Mutating a minibinder against ribosomal protein uL14

The surface covered by this binder consists of an exposed β-strand edge, a loop near the target's N-terminus and a mostly hydrophobic patch near its C-terminus. It belongs to uL14, a protein of the large ribosomal subunit, here from Thermoproteota.

Target sequence: MAKRGGPRTVGVPWRFHLTPGIFMNSLVNVADNSGAKVVKVIGVVGHYSKNVHRRIPGVSVGDMVVVSVQEGKPEMRKQILRAIVVRQRRPFRRPDGTWVAFEDNAVVIVTEEGQVKGTEVHGPVAMEAAQRWPQVASIATMII

Starting 64-residue minibinder: MKYDILLPGYKLYTDPIEYEKNGYTIYEYKFKNEKDDDNYILIIELLVDKDGKIKAVIIIEPLQ

In silico complex, binder last:
Amino acid sequence: MAKRGGPRTVGVPWRFHLTPGIFMNSLVNVADNSGAKVVKVIGVVGHYSKNVHRRIPGVSVGDMVVVSVQEGKPEMRKQILRAIVVRQRRPFRRPDGTWVAFEDNAVVIVTEEGQVKGTEVHGPVAMEAAQRWPQVASIATMII
Amino acid sequence: MKYDILLPGYKLYTDPIEYEKNGYTIYEYKFKNEKDDDNYILIIELLVDKDGKIKAVIIIEPLQ
Repeated sequence: MAKRGGPRTVGVPWRFHLTPGIFMNSLVNVADNSGAKVVKVIGVVGHYSKNVHRRIPGVSVGDMVVVSVQEGKPEMRKQILRAIVVRQRRPFRRPDGTWVAFEDNAVVIVTEEGQVKGTEVHGPVAMEAAQRWPQVASIATMII
Repeated sequence: MKYDILLPGYKLYTDPIEYEKNGYTIYEYKFKNEKDDDNYILIIELLVDKDGKIKAVIIIEPLQ
């Protein structure tokens, strides 16, 4: 039962509706050492199904997004860049039945071709991002 | 153990373990359903950094 001052509690992942995902205008952390610290998601690179969908675009680990730099080095602020989502707070389920949830939402900065700008990533990187983007995997220290 | 996992209907199958990987500590808890022993073991892993902050939660269910 609930106890005041007790240990931390880990919730069950089927309550994923309680954790918001990454969407347009979300502020997310930059996990690399590129010079950007916080970015705003302003677009998603890639395709919906070839059947046109009317849903609001969602963003998940492994997606390439278009971002606007909100905090960071002065020369980077307000720049429009590409980034790869490497962490998300909202739990997601893998095909093997595993659920994963990260502490924060995070991206790494890349070129339009997917080449990383930084040389290292702070914190864990989702396997989905590392598998899809070899350049992201090359700077990751912990892939889960 | 350092963290208490609230999982109604399950009990720890074995003592929790911890190990280190790439500068993180992983705490692993194995749970078994209290009402049924059908070899279903639910594994919960906490990825914790050197400052003691939980960076990720991983829940592993066996494939059927």

Every structure and outcome below was computed, and none was measured in an experiment.

In the starting design, the binder's fifth strand paired with the target's strand edge through backbone hydrogen bonds from binder K55, V57 and I59 to target E103, A101 and W99. The binder's N-terminal loop followed target R8 to V10. Binder K21, N22 and Y24 gathered around target M142, while binder L47 rested on target P124 and I144. Each round mutated the current lead, initially this design, and was judged against it. All mutations refer to binder positions.

Round 1. D4→K + A56→R was predicted to be very harmful. D4 had made a backbone hydrogen bond with target R8, and A56, in the pairing strand, had sat against target F102. The variant could not be placed reliably on the target. Arginine may have been too large for the alanine's space, although the charge reversal at position 4 could also have mattered.

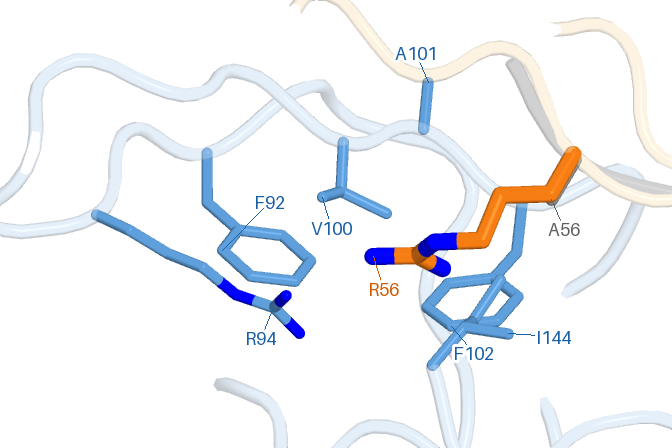
A56→R overlaid on the earlier pose near target F102 and I144, with the old side chain gray, the new one orange and target residues blue. Only one of the repeated predictions is pictured each time, with dashes for its possible hydrogen bonds; the text goes by what most predictions agree on, which may be fewer bonds.

Round 2. D4→Y + I54→Y also came out as very harmful in the prediction. I54, just before the pairing strand, had only grazed target E103, and D4 had bonded to the backbone of target R8. With two bulky rings added, no dependable complex emerged to show which was responsible.

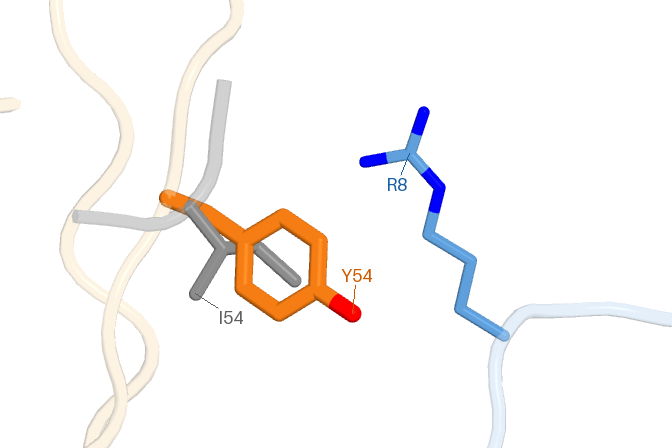
I54→Y overlaid on the earlier pose, with target R8.

Round 3. For D4→G + A56→R + I58→T + E61→K, the predicted harm was again large. Besides the loop change, three mutations fell in the pairing strand, where A56 had met target F102, I58 had touched target V100 and E61 had formed a salt bridge with target R93. Lysine would be expected to repel that arginine, but the binder's position was too uncertain to check.

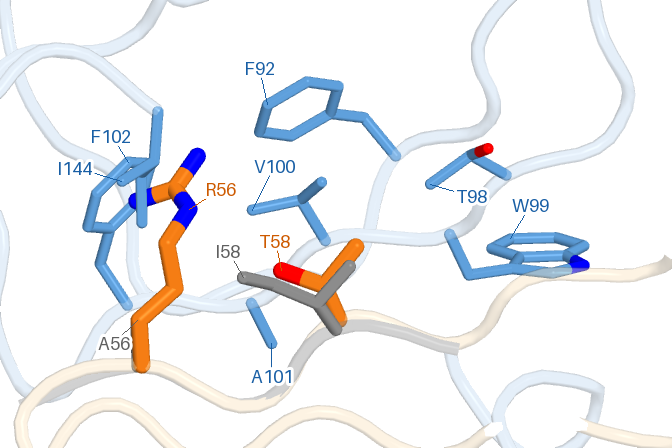
A56→R + I58→T overlaid on the earlier pose, beside target T98 to F102.

Round 4. L6→M + K21→A + L47→F + I54→L was predicted to be strongly harmful, leaving the starting design as the current lead. L6 had leaned on target T9, K21 on target M142, and L47 on target P124 and I144. Reshaping several patches at once may explain why the variant found no convincing placement.

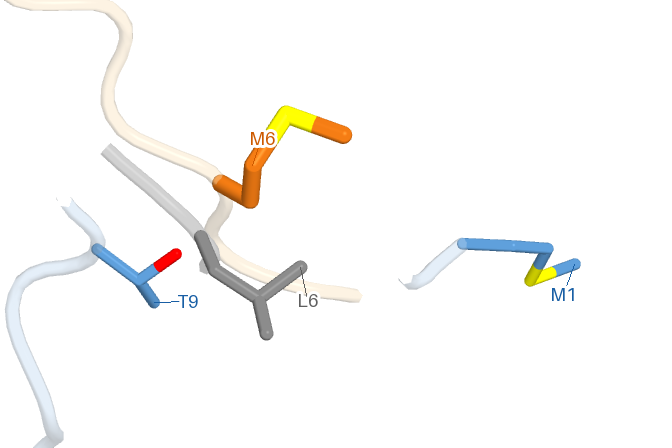
L6→M overlaid on the earlier pose, with target M1 and T9.

Round 5. K2→P + D4→E was predicted to be helpful, and the variant became the current lead. K2 had lacked a lasting contact, whereas P2 formed a backbone hydrogen bond with target R8. E4 kept the backbone bond to target R8, added one to V10 and touched P7. Since the new bonds involved the main chain, the pair probably improved the loop's shape, perhaps aided by proline's rigidity.

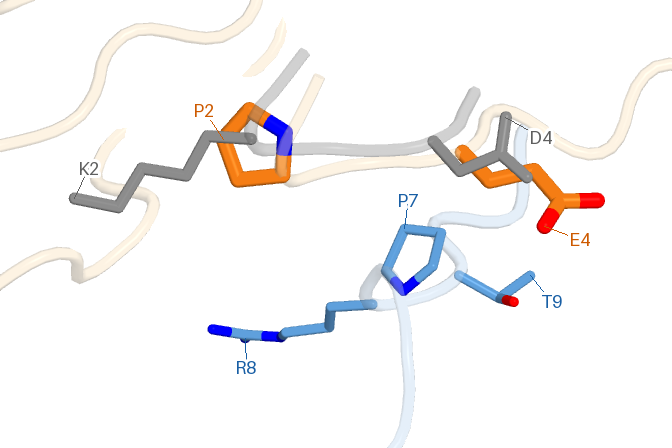
K2→P + D4→E beside target P7, R8 and T9.

Round 6. The prediction for M1→W + Y10→F was harmful. Binder M1 had brushed target P7, and Y10, in the first strand, had lain against target W14. Neither replacement held a contact. Binder P2 also lost its bond to target R8, and Y3 left target R8 and V10, suggesting that the N-terminal loop had been unsettled.

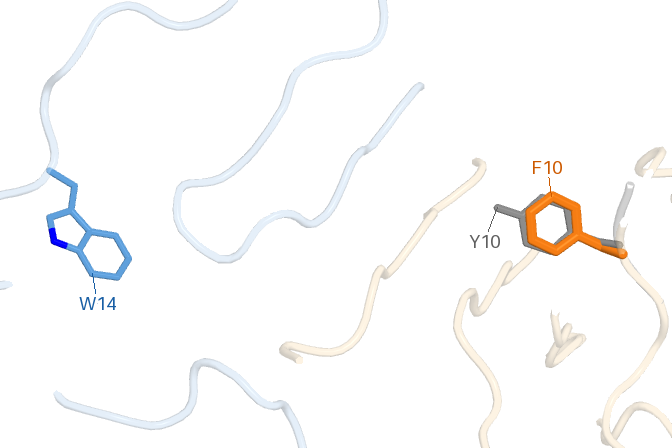
Y10→F with target W14.

Round 7. I5→Y + K55→H + I60→Q + E61→Q was computed to be harmful. Y5 lost isoleucine's contact with target V10. H55 kept the backbone bond to target E103 but not the salt bridge, consistent with histidine being mostly uncharged, and Q61 gave up the bridge to target R93. Although Q60 made fuller contact with target T98, the binder shifted, and P2 and Y3 lost their hold on the target loop.

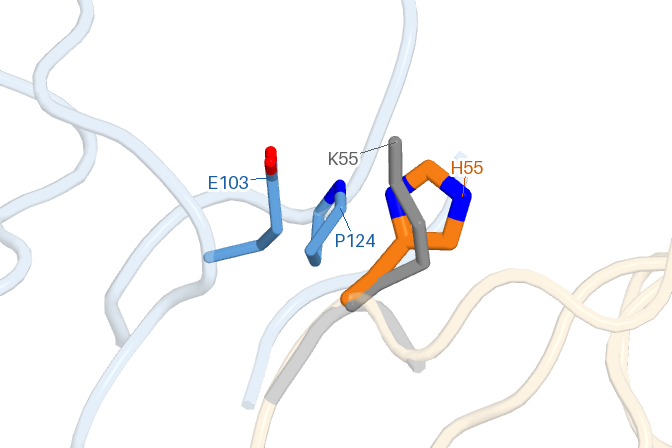
K55→H with target E103 and P124.

Round 8. P2→Q + E4→Y + I5→M + A56→Y was predicted to be very harmful. The three loop residues had held target R8 and V10, and A56 had faced target F102. No trustworthy arrangement remained. Crowding at position 56 was plausible, as with arginine, but so was disruption of the loop.

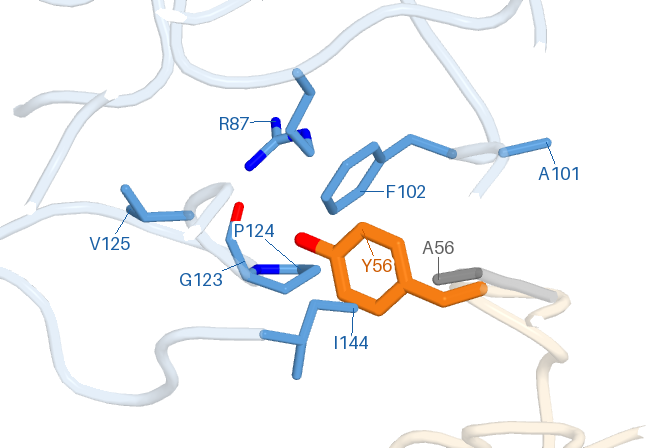
A56→Y overlaid on the earlier pose, near target F102, P124 and I144.

Round 9. G52→W + I59→M proved strongly harmful in the calculation. G52 had skimmed target R8, while I59 had touched target F16 and bonded to the backbone of W99. Glycine permits loop geometries that tryptophan would strain, though this remained a guess because the complex could not be modelled with confidence.

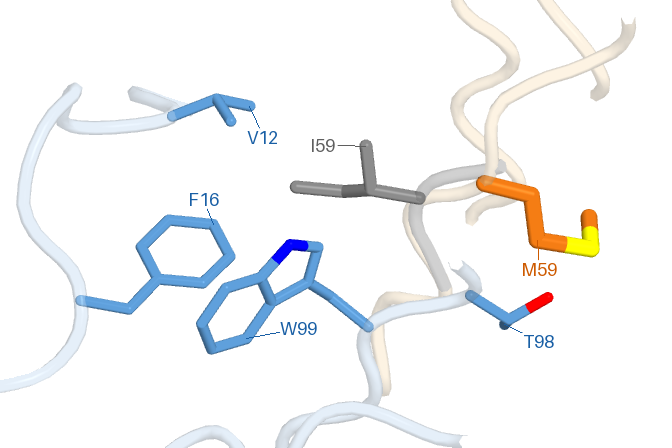
I59→M overlaid on the earlier pose, near target V12, F16 and W99.

Round 10. With E4→F + N22→Q + I54→L + I59→V, the predicted effect was very harmful. F4 lost the backbone bonds to target R8 and V10, binder L6 lost its own to V10, and L54 made only glancing contact with that valine, on which I54 had rested. Q22 still met target M142, and V59 kept its bond to target W99 while trading F16 for P13. The damage therefore seemed centred on the target's N-terminal loop.

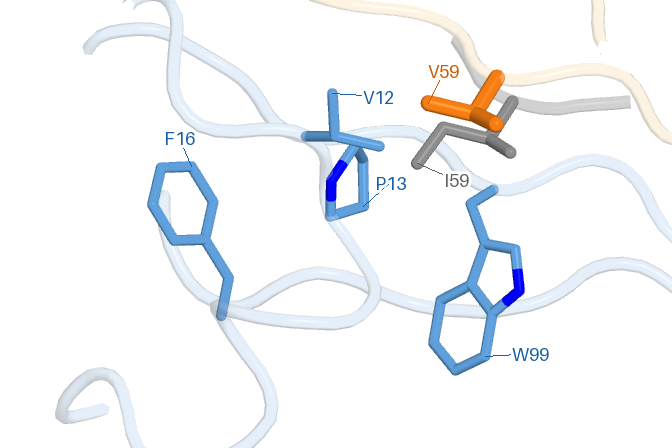
I59→V among target V12, P13, F16 and W99.

Round 11. P8→V + Y24→K + A56→T + L63→E was likewise predicted to be very harmful, and its placement was unreliable. P8 had made no regular contact, and L63 only faint ones with target D96 and G97. Y24 had covered target M142, and A56 had adjoined target F102. A charge beside the methionine, a branched residue beside the phenylalanine or an acid near the aspartate could each have contributed.

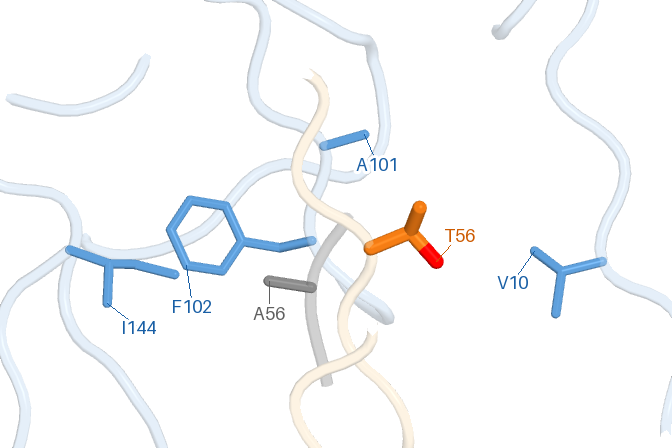
A56→T overlaid on the earlier pose, near target V10, A101, F102 and I144.

Round 12. L6→P + I43→T + I58→L + I60→T was predicted to be helpful, and all four mutations entered the current lead. L58 reached target T98 as well as V100. T60 hydrogen-bonded to target T98, a polar residue that isoleucine had scarcely reached. Binder E61 exchanged its salt bridge with target R93 for a backbone bond to G97. P6 stayed against target T9 but, lacking an amide hydrogen, no longer bonded to V10, and position 43 remained out of contact. Longer strand pairing may explain the gain, though no mutation was tested alone.

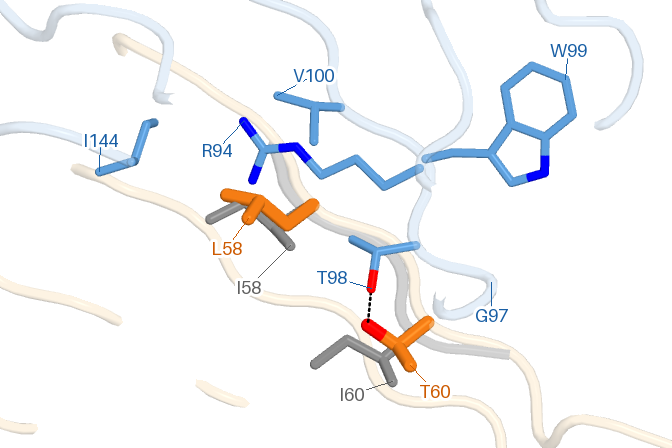
I58→L + I60→T along target G97 to V100.

Round 13. K55→I + I59→M registered as harmful in the prediction. Both positions kept their backbone bonds, but uncharged I55 could not form lysine's salt bridge with target E103. M59 lay against target W14 and W99, whereas I59 had met V12. Side chains thus appeared to matter even with the strand pairing preserved.

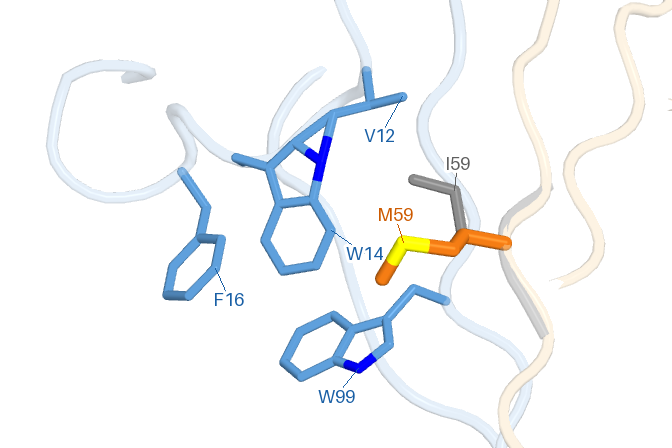
I59→M among target V12, W14, F16 and W99.

Round 14. Y3→W + E4→M was predicted to be harmful. Y3 had nestled against target R8 and V10, and E4 had bonded to their backbone, but neither replacement stayed engaged. Binder P2, P6 and L46 also lost contacts with target R8, T9 and V10, respectively, as though the two loops had peeled apart.

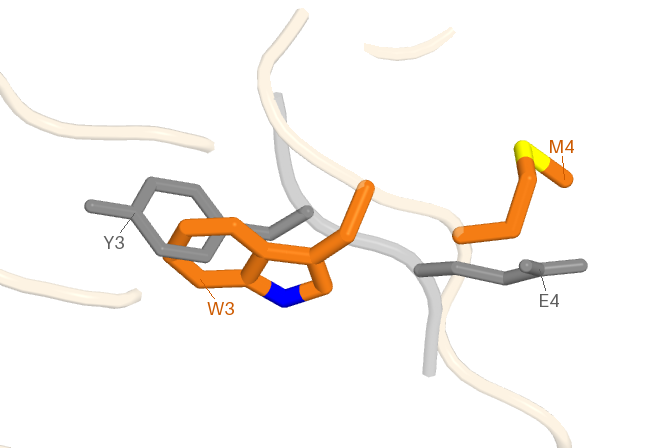
Y3→W + E4→M, with the old binder overlaid on the new pose.

Round 15. P2→I + E4→K had a harmful predicted effect. Both positions lost their backbone bonds to the target loop, and binder I59 parted from target V12. Greater flexibility without proline, or a positive charge near target R8, might have been the cause.

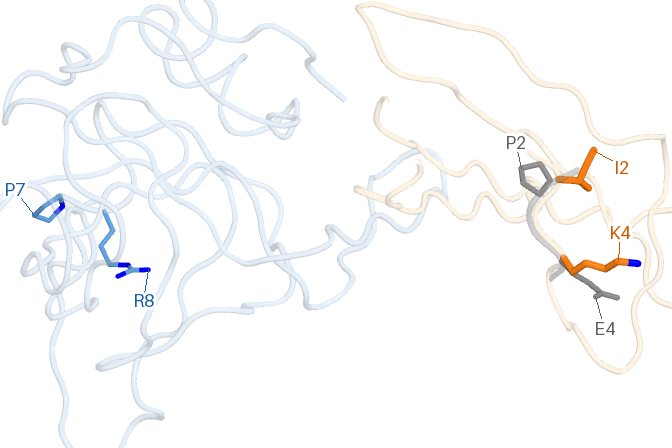
P2→I + E4→K with target P7 and R8.

Round 16. E4→V + L63→F was computed to be harmful. V4 lost the bonds to target R8 and V10, and F63 lost leucine's contact with target D96. The binder moved, and P2 and Y3 detached too. Changes at both ends of the chain left the cause ambiguous.

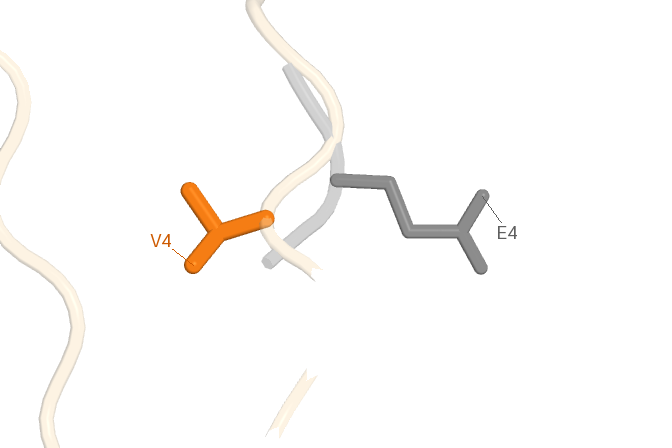
E4→V, with the old binder overlaid on the new pose.

The best design was the lead from round 12, carrying K2→P + D4→E + L6→P + I43→T + I58→L + I60→T. It was predicted to be far better than the start, with a confidently modelled interface.

Final sequence: MPYEIPLPGYKLYTDPIEYEKNGYTIYEYKFKNEKDDDNYILTIELLVDKDGKIKAVLITEPLQ

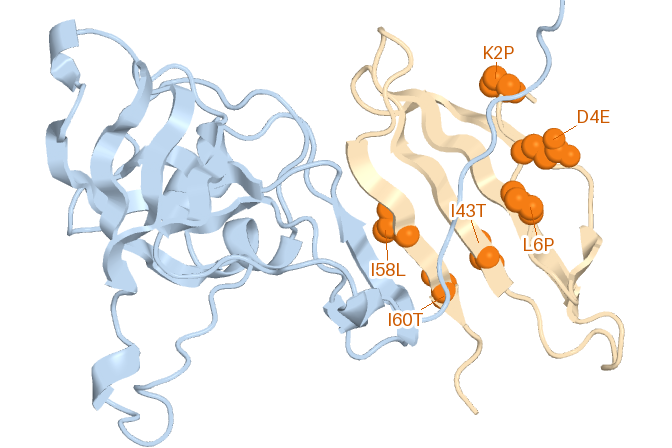
The final complex, with the target pale blue, the binder pale orange and side chains that differ from the start as orange spheres.

Overall, the predictions favored a binder strand paired with target G97 to E103. Along it, they preferred lysine at 55 for target E103, a small alanine at 56 against target F102, branched hydrophobic residues at 58 and 59 (leucine and isoleucine) for target V100 and V12, and a hydroxyl at 60 for target T98. They also favored an N-terminal loop with P2, Y3 and E4 holding target R8 and V10, largely through backbone bonds. Binder K21, N22, Y24 and L47 continued to cover the patch formed by target M142, P124 and I144.

The changes to avoid, by these predictions, were non-acidic residues at binder position 4, new aromatic bulk in the N-terminal loop, enlargement of A56, loss of the charge at 55 and replacement of I54 or I59. Each was tried only alongside other mutations, so these preferences were inferred from patterns across rounds.